Engineer: A glutamate on one strand of our target, a small secreted protein from Xylariales, sits between arginines of the starting nanobody.

Target: MQFSTTFNAIMALALGSNAASINARQEPMVASINTYNTAECSDLPQNGIELLSESVGKCGSYEWELLGVMPYIFESNCTFTVYSGADCSGTSTDVDSFICAESGESYKLTC

Starting nanobody: QVQLQESGGGLVQAGGSLRLSCAVSGSIGTIDRMGWYRQAPGKQREFVASITSGGTTDYRDSVKGRFTISRDNAKNTVYLQMNSLKPEDTAVYYCNAPIRLPRSPHGRFFYWGQGTQVTVSS

Computed backbone of the complex, before any changes:
């Protein structure tokens, strides 16, 4: 819990206590997704994705080349899913917080 | 493609100053906040400073009074003026901006630059 919050602030949000104060006046973040150039998440994370309340239930696609993802889900009733095909098609894989998965072509957060 | 380009790093003696810049380019939507982070070898990347489009700033306690963040909204550029530098400020400095893209509105995509090395010799 504490490590995941700190890790998200450093790697995903990069605005720890300050992000919380500013972002609390905007739509709350439900999950933070680190992305990686390796399928094993063995390198330093690159760019990432903030998933907001409005992101729930909507299929997303990636904006850059990547092979691995690692979610940090802040709401315990939510599930992060990656899909082998575009538009959340093909084989799906549910990914727990702090678990590395191959990125696939699309993703969804459901709650 | 959105890109962040840091510049202004270098080698400086303790007590010296450096000014870092980071320009954001590409097909972007709105950028509310921009920030600076740093990472020393073997350590976690840590927050340094942030600024909103309205000019609200925040700083890590250890840099308050020495570092000043500013931005030029028209150029999508953020600056970090670093004064009274200490050896413990030695790190790679990264800028970061969460961006809501017009064609991908389902969240914000946060981007890191390549980083610029700051080395402060004693």
């Amino acid at each position: 819990m504490q490590f995941s919050t700190t890790f998200n602030a450093i790697m995903a949000l990069a605005l720890g206590s300050n992000a919380a104060s500013i972002n609390a006046r905007q739509e709350p973040m439900v999950a933070s997704i680190n992305t990686y150039n390796t399928a094993e998440c063995s390198d330093l994370p690159q760019n990432g994705i903030e998933l907001l309340s409005e992101s729930v239930g909507k299929c997303g696609s990636y904006e850059w080349e990547l092979l691995g993802v690692m979610p940090y889900i802040f709401e315990s009733n939510c599930t992060f899913t990656v899909y082998s095909g575009a538009d959340c098609s093909g084989t799906s894989t549910d990914v727990d917080s702090f678990i590395c998965a191959e990125s696939g072509e699309s993703y969804k957060l459901t709650c | 493609q959105v890109q962040l380009q840091e510049s202004g790093g270098g080698l400086v003696q303790a007590g010296g100053s450096l000014r870092l810049s980071c320009a954001v380019s590409g097909s972007i939507g709105t950028i509310d906040r921009m920030g600076w982070y740093r990472q020393a070898p073997g350590k976690q990347r840590e927050f340094v400073a942030s600024i909103t489009s309205g000019g609200t700033t925040d700083y890590r306690d250890s840099v308050k009074g020495r570092f000043t963040i500013s931005r030029d909204n028209a150029k999508n550029t953020v600056y970090l003026q670093m004064n009274s530098l200490k050896p413990e400020d030695t790190a790679v400095y990264y800028c970061n901006a969460p961006i809501r893209l017009p064609r991908s509105p389902h969240g914000r995509f946060f981007y890191w630059g390549q980083g610029t090395q700051v080395t402060v010799s004693s």

What holds them together?

Analyst: With each chain numbered sequentially, that is target Glu50, salt-bridged to binder Arg33 and Arg108. The binder's CDR3 loop pairs backbones with that strand and lies against target Glu63 and Trp64. All structures and binding changes here are computed predictions, not observations.

Engineer: Does P98V make the association less stable?

Analyst: No, it is predicted to become more stable, and this is the new baseline. Binder Val98 rests against target Glu50 as proline did. The pose shifts, but the contacts don't explain the gain.

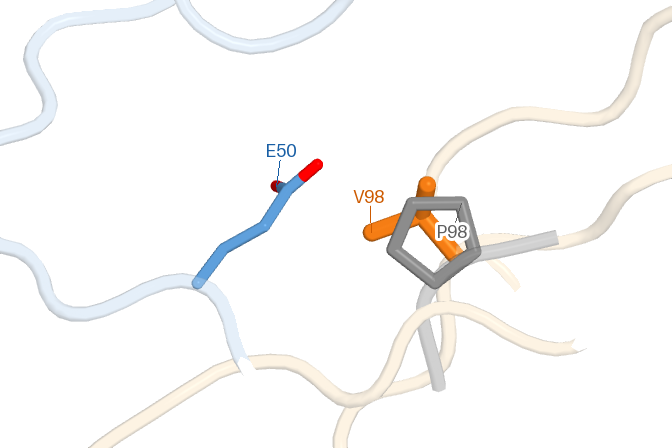
P98V beside target Glu50, with the old side chain gray, the new one orange and target residues blue. Here and below, any dashes link polar atoms that lie close in one sampled model; only those that persist from model to model count as bonds in the text.

Engineer: Does F109L weaken the interaction?

Analyst: No, the modelled interaction is essentially unaffected, so Phe109 stays. Leucine covers the same target residues, Ile49, Glu63 and Trp64, suggesting that an aromatic ring is optional here.

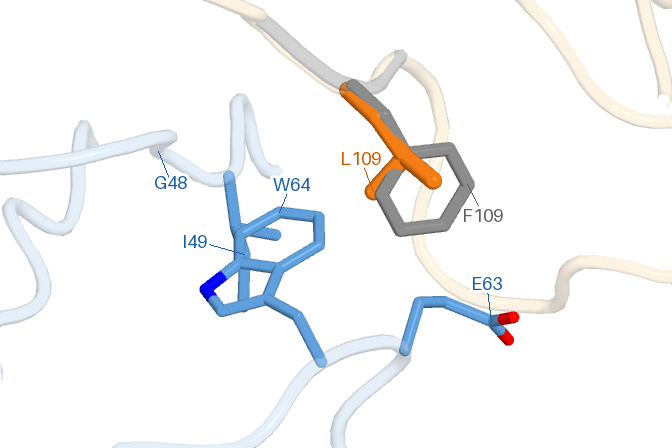
F109L with target Ile49, Glu63 and Trp64.

Engineer: Is the nanobody a worse binder after F110R?

Analyst: No, it is predicted to bind far better, and becomes the baseline. Arginine keeps phenylalanine's backbone pairing with target Gly48, adding hydrogen bonds to Ser32 and Asn34 and a salt bridge to Glu50. Its long, charged side chain appears to suit this polar patch.

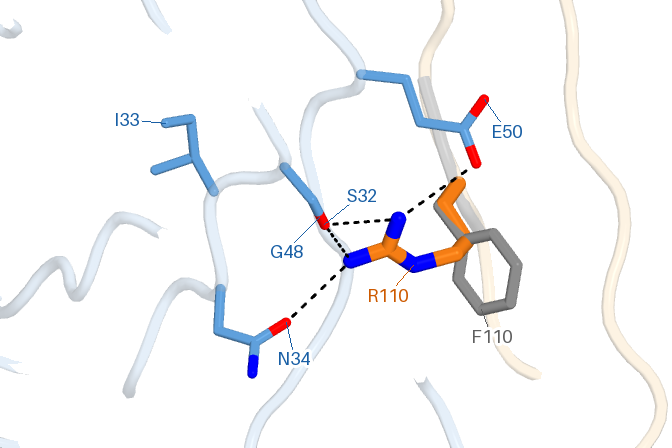
F110R with target Ser32, Asn34, Gly48 and Glu50.

Engineer: Will R108G/F109L/R110K let it engage the target more strongly?

Analyst: No, far less strongly in the prediction, with no reliable pose. F109L was tolerated earlier, so suspicion falls on losing the arginines that bridge to target Glu50.

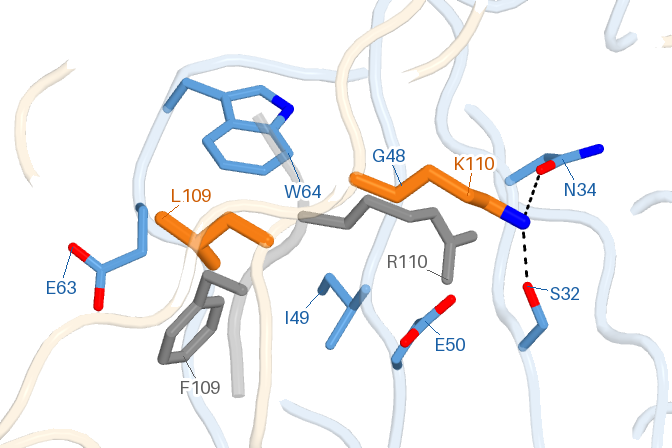
R110K and F109L with target Asn34, Ile49, Glu50 and Trp64.

Engineer: Does Y111I destabilize the association?

Analyst: Yes, computed stability falls. Isoleucine still touches target Asn47 and Trp64, but binder Val98 leaves Glu50 as the pose shifts. Tyrosine's flat ring may fit better than a branched chain.

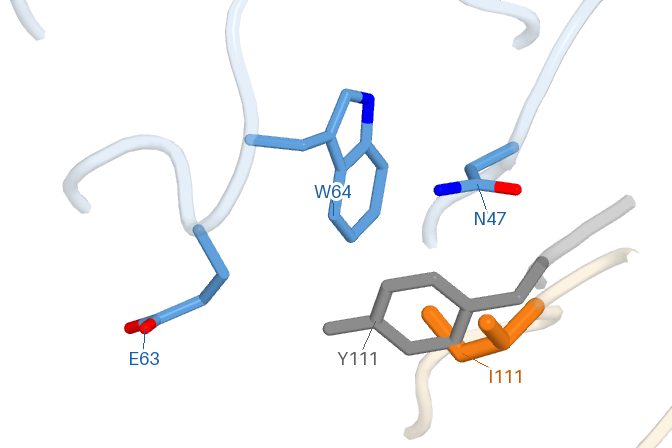
Y111I with target Asn47, Glu63 and Trp64.

Engineer: Does D32Q/P105E/R110L weaken the interaction?

Analyst: Yes, the model weakens it greatly. Binder positions 32 and 105 hardly reach the target before or after. Leu110 keeps the backbone pairing but loses arginine's bonds to target Ser32, Asn34 and Glu50, the likeliest cause.

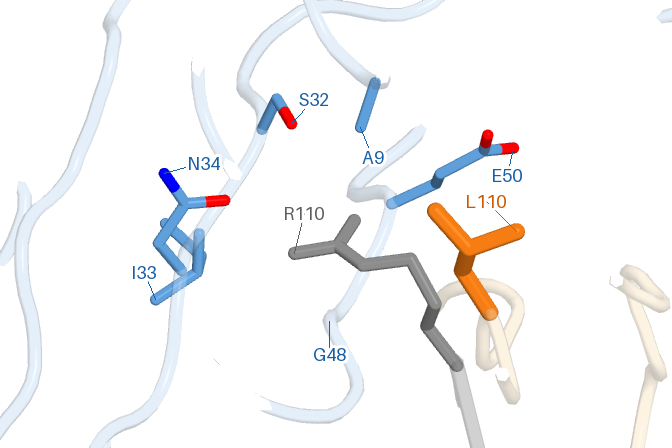
R110L with target Ser32, Asn34, Gly48 and Glu50.

Engineer: Does L101N make it a worse binder than the baseline?

Analyst: Yes, predicted binding is worse. Leucine lies against target Glu63, whereas asparagine only grazes it in this pose, so the lost contact may be the cost.

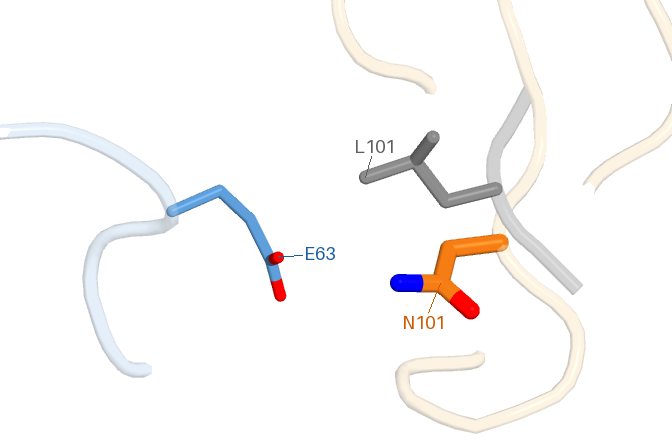
L101N beside target Glu63.

Engineer: Will R108F strengthen engagement?

Analyst: No, engagement is expected to be far weaker, and no trustworthy pose emerges. Binder Arg108 lies along target Leu52 and bridges to Glu50. Phenylalanine offers bulk but no charge, which probably suits that acidic neighbour poorly.

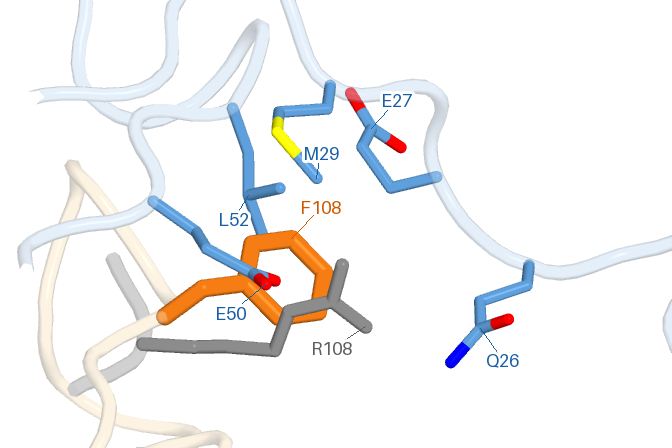
R108F laid onto the baseline pose, near target Glu50 and Leu52.

Engineer: Is the association less stable with S104K/R108K/Y111L?

Analyst: Yes, far less stable in the model, and the pose is different. Binder Lys108 pairs its backbone with target Gly48 instead of Glu50 and forms no salt bridge. Leu111 leaves Asn47 and Trp64, while Lys104 finds no lasting partner. Keeping the positive charge at 108 doesn't preserve the arrangement in this combination.

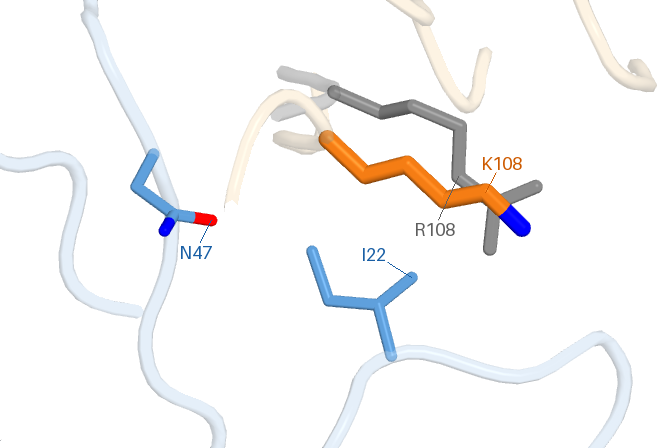
R108K with target Ile22 and Asn47.

Engineer: Does R33M/L101Y/R110H loosen the interaction?

Analyst: Yes, severely by prediction, leaving no dependable pose. Methionine and mostly neutral histidine replace arginines that bridge to target Glu50, and tyrosine replaces the leucine against Glu63. Lost charge is a plausible cause, but no edit is isolated.

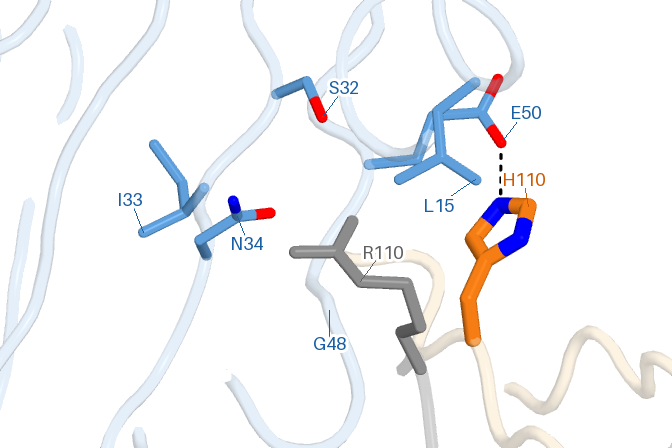
R110H with target Ser32, Asn34 and Glu50.

Engineer: Is it a worse binder with R108K/R110Q/Y111L?

Analyst: Yes, predicted binding is far worse, and the model cannot place it with confidence. The arginines at target Glu50 and the ring against Trp64 disappear together. Lysine and glutamine lack arginine's broad, charged bonding group, which may matter.

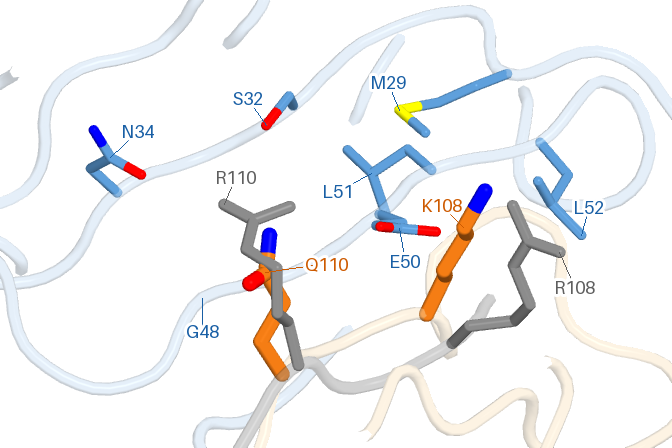
R110Q and R108K laid onto the baseline pose, near target Ser32, Asn34, Glu50 and Leu52.

Engineer: Will L101N/G107V/F109I let it engage more strongly?

Analyst: Yes, more strongly in the model, and this becomes the baseline. Binder Val107 adds a hydrophobic contact with target Leu51 that glycine lacked, Ile109 retains Trp64, and Asn101 now hydrogen-bonds to Glu63. Binder His106 gains bonds to target Glu27 and the Leu52 backbone, though Arg100 loses its bridge to Glu54. No edit earns sole credit, but L101N was unfavorable alone, so context seems to matter.

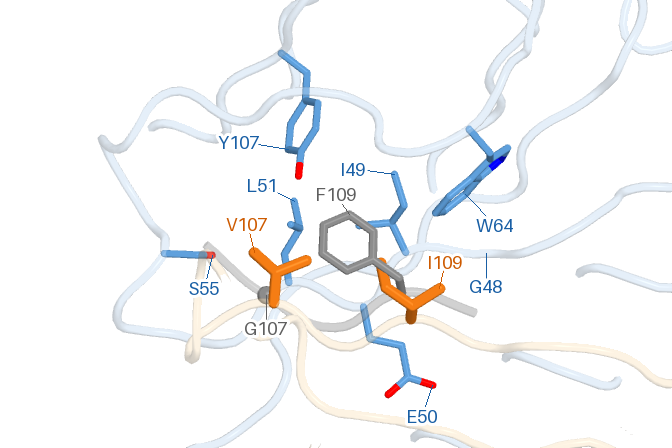
F109I and G107V with target Ile49, Leu51 and Trp64.

Engineer: Does N96T/R108G/R110A make the association less stable?

Analyst: Yes, computed stability drops sharply. Binder position 96 stays clear of the target. Gly108 and Ala110 keep their backbone pairing, but their salt bridges to target Glu50 vanish, as does binder Arg33's. Backbone pairing alone looks insufficient.

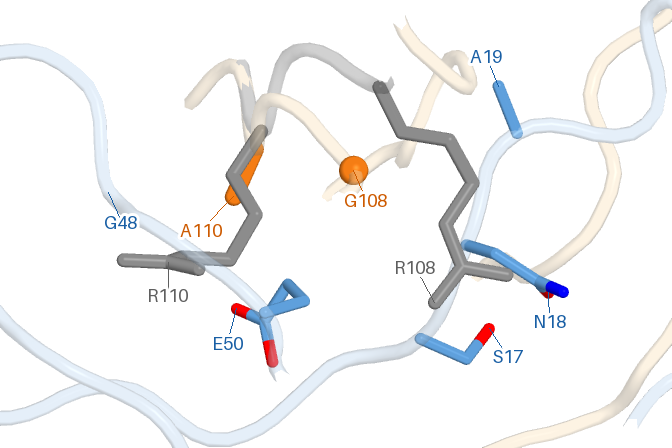
R110A and R108G with target Gly48 and Glu50.

Engineer: Does D58H/R103H/R108T weaken the interaction?

Analyst: Yes, the predicted interaction is weaker. Both new histidines only brush the target. Binder Thr108 trades the salt bridge to target Glu50 for a hydrogen bond and no longer reaches Leu52, perhaps only a partial substitute for arginine.

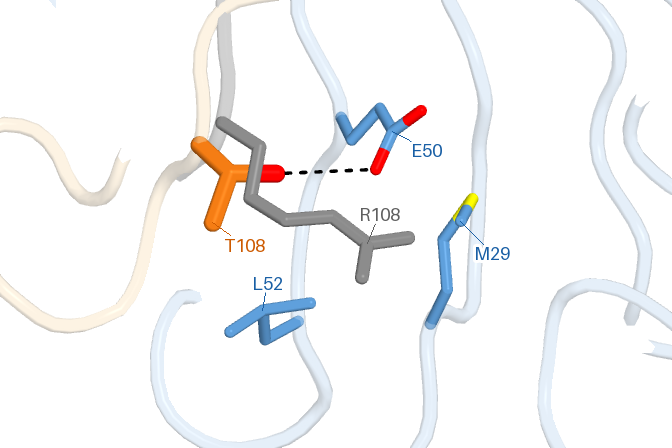
R108T with target Met29, Glu50 and Leu52.

Engineer: Does V98L/N101T/P105E leave it a worse binder?

Analyst: No, it is expected to bind better, and becomes the baseline. Binder Thr101 rests against target Glu63 instead of hydrogen-bonding, while Leu98 and Glu105 remain marginal. In the shifted pose, binder Arg103 bonds to target Ser61, Ile109 meets Ile49 and Tyr111 regains Trp64, although Arg33 leaves Glu50 and Arg108 leaves Leu52. The gain may come from how the whole loop settles.

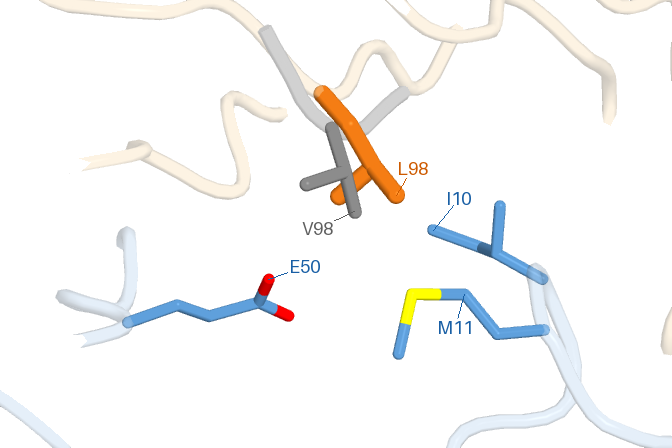
V98L with target Ile10, Met11 and Glu50.

Engineer: Will S50A/D58N/I109V strengthen engagement?

Analyst: No, modelled engagement is far weaker. Binder positions 50 and 58 have no stable target contact either way. Val109 keeps target Trp64 but loses Ile49, and binder Tyr111 slips off Trp64. Valine may be too short, though the CDR2 edits could act indirectly.

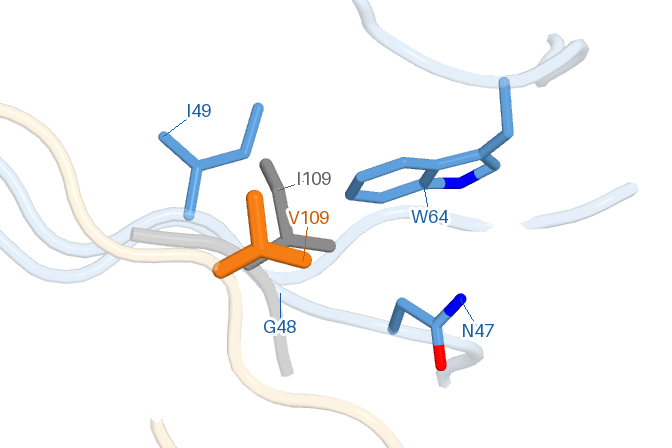
I109V with target Ile49 and Trp64.

Engineer: Does R33I/I109L/R110I destabilize the association?

Analyst: Yes, greatly, according to the prediction. Binder Ile33 picks up target Ile22, and Leu109 trades Ile49 for Glu63. Ile110 still touches Gly48 and Glu50 but loses the salt bridge and the bonds to Ser32 and Asn34, again suggesting that hydrophobic bulk cannot replace arginine there.

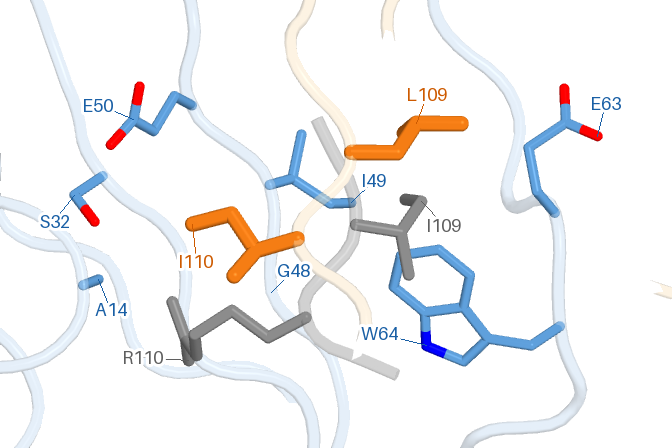
R110I and I109L with target Ser32, Ile49, Glu50 and Trp64.

Engineer: Does Y111D weaken the interaction?

Analyst: Yes, it is predicted to be far weaker. Aspartate hydrogen-bonds to target Asn47 but abandons Trp64. Binder Arg108 also loses its bridge to Glu50, and Trp112 its backbone bond to Asn47. A small acid near target Glu63 seems a poor replacement for the ring.

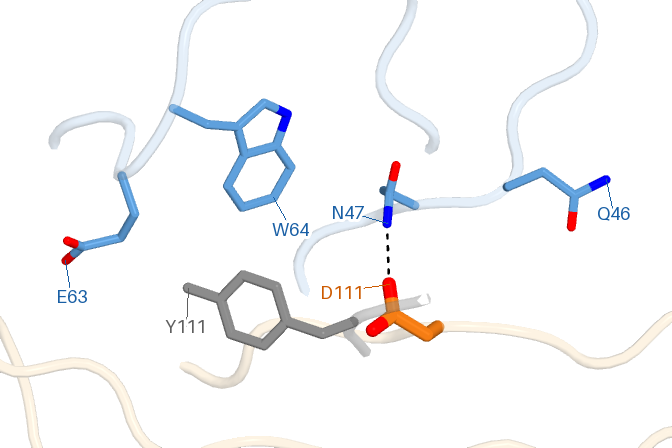
Y111D with target Asn47, Glu63 and Trp64.

Engineer: Which design is best overall?

Analyst: The one carrying P98L/L101T/P105E/G107V/F109I/F110R relative to the start. It is predicted to bind far better than the original, with a confidently modelled interface.

Final nanobody: QVQLQESGGGLVQAGGSLRLSCAVSGSIGTIDRMGWYRQAPGKQREFVASITSGGTTDYRDSVKGRFTISRDNAKNTVYLQMNSLKPEDTAVYYCNALIRTPRSEHVRIRYWGQGTQVTVSS

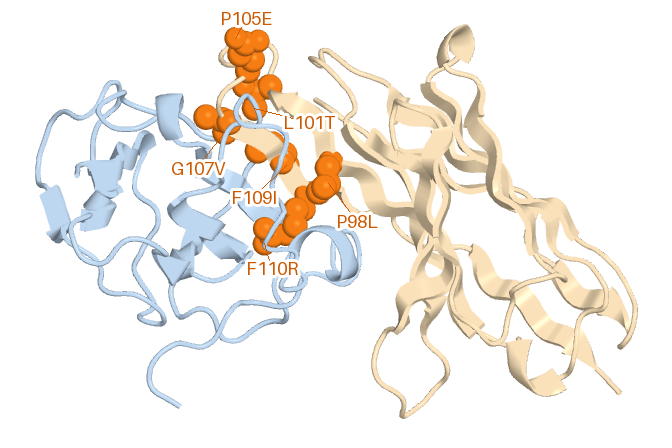
The final complex, target pale blue and binder pale orange, with side chains that differ from the start as orange spheres.

Engineer: What does this target want from a binder?

Analyst: The predictions favor a CDR3 that pairs its backbone with target Gly48, Glu50 and Leu52. They favor arginines at binder 108 and 110 bridging to Glu50, with the latter also bonding to Ser32 and Asn34.

They also favor a hydrophobic side chain larger than valine at binder 109, against target Ile49 and Trp64, and tyrosine at 111, against Asn47 and Trp64. Binder His106 at target Glu27, Val107 at Leu51 and Thr101 at Glu63 complete the best design, though their individual worth is unresolved.

They disfavor replacing either arginine, even with lysine in the combinations tried, and exchanging the ring at binder 111 for an aliphatic or acidic side chain.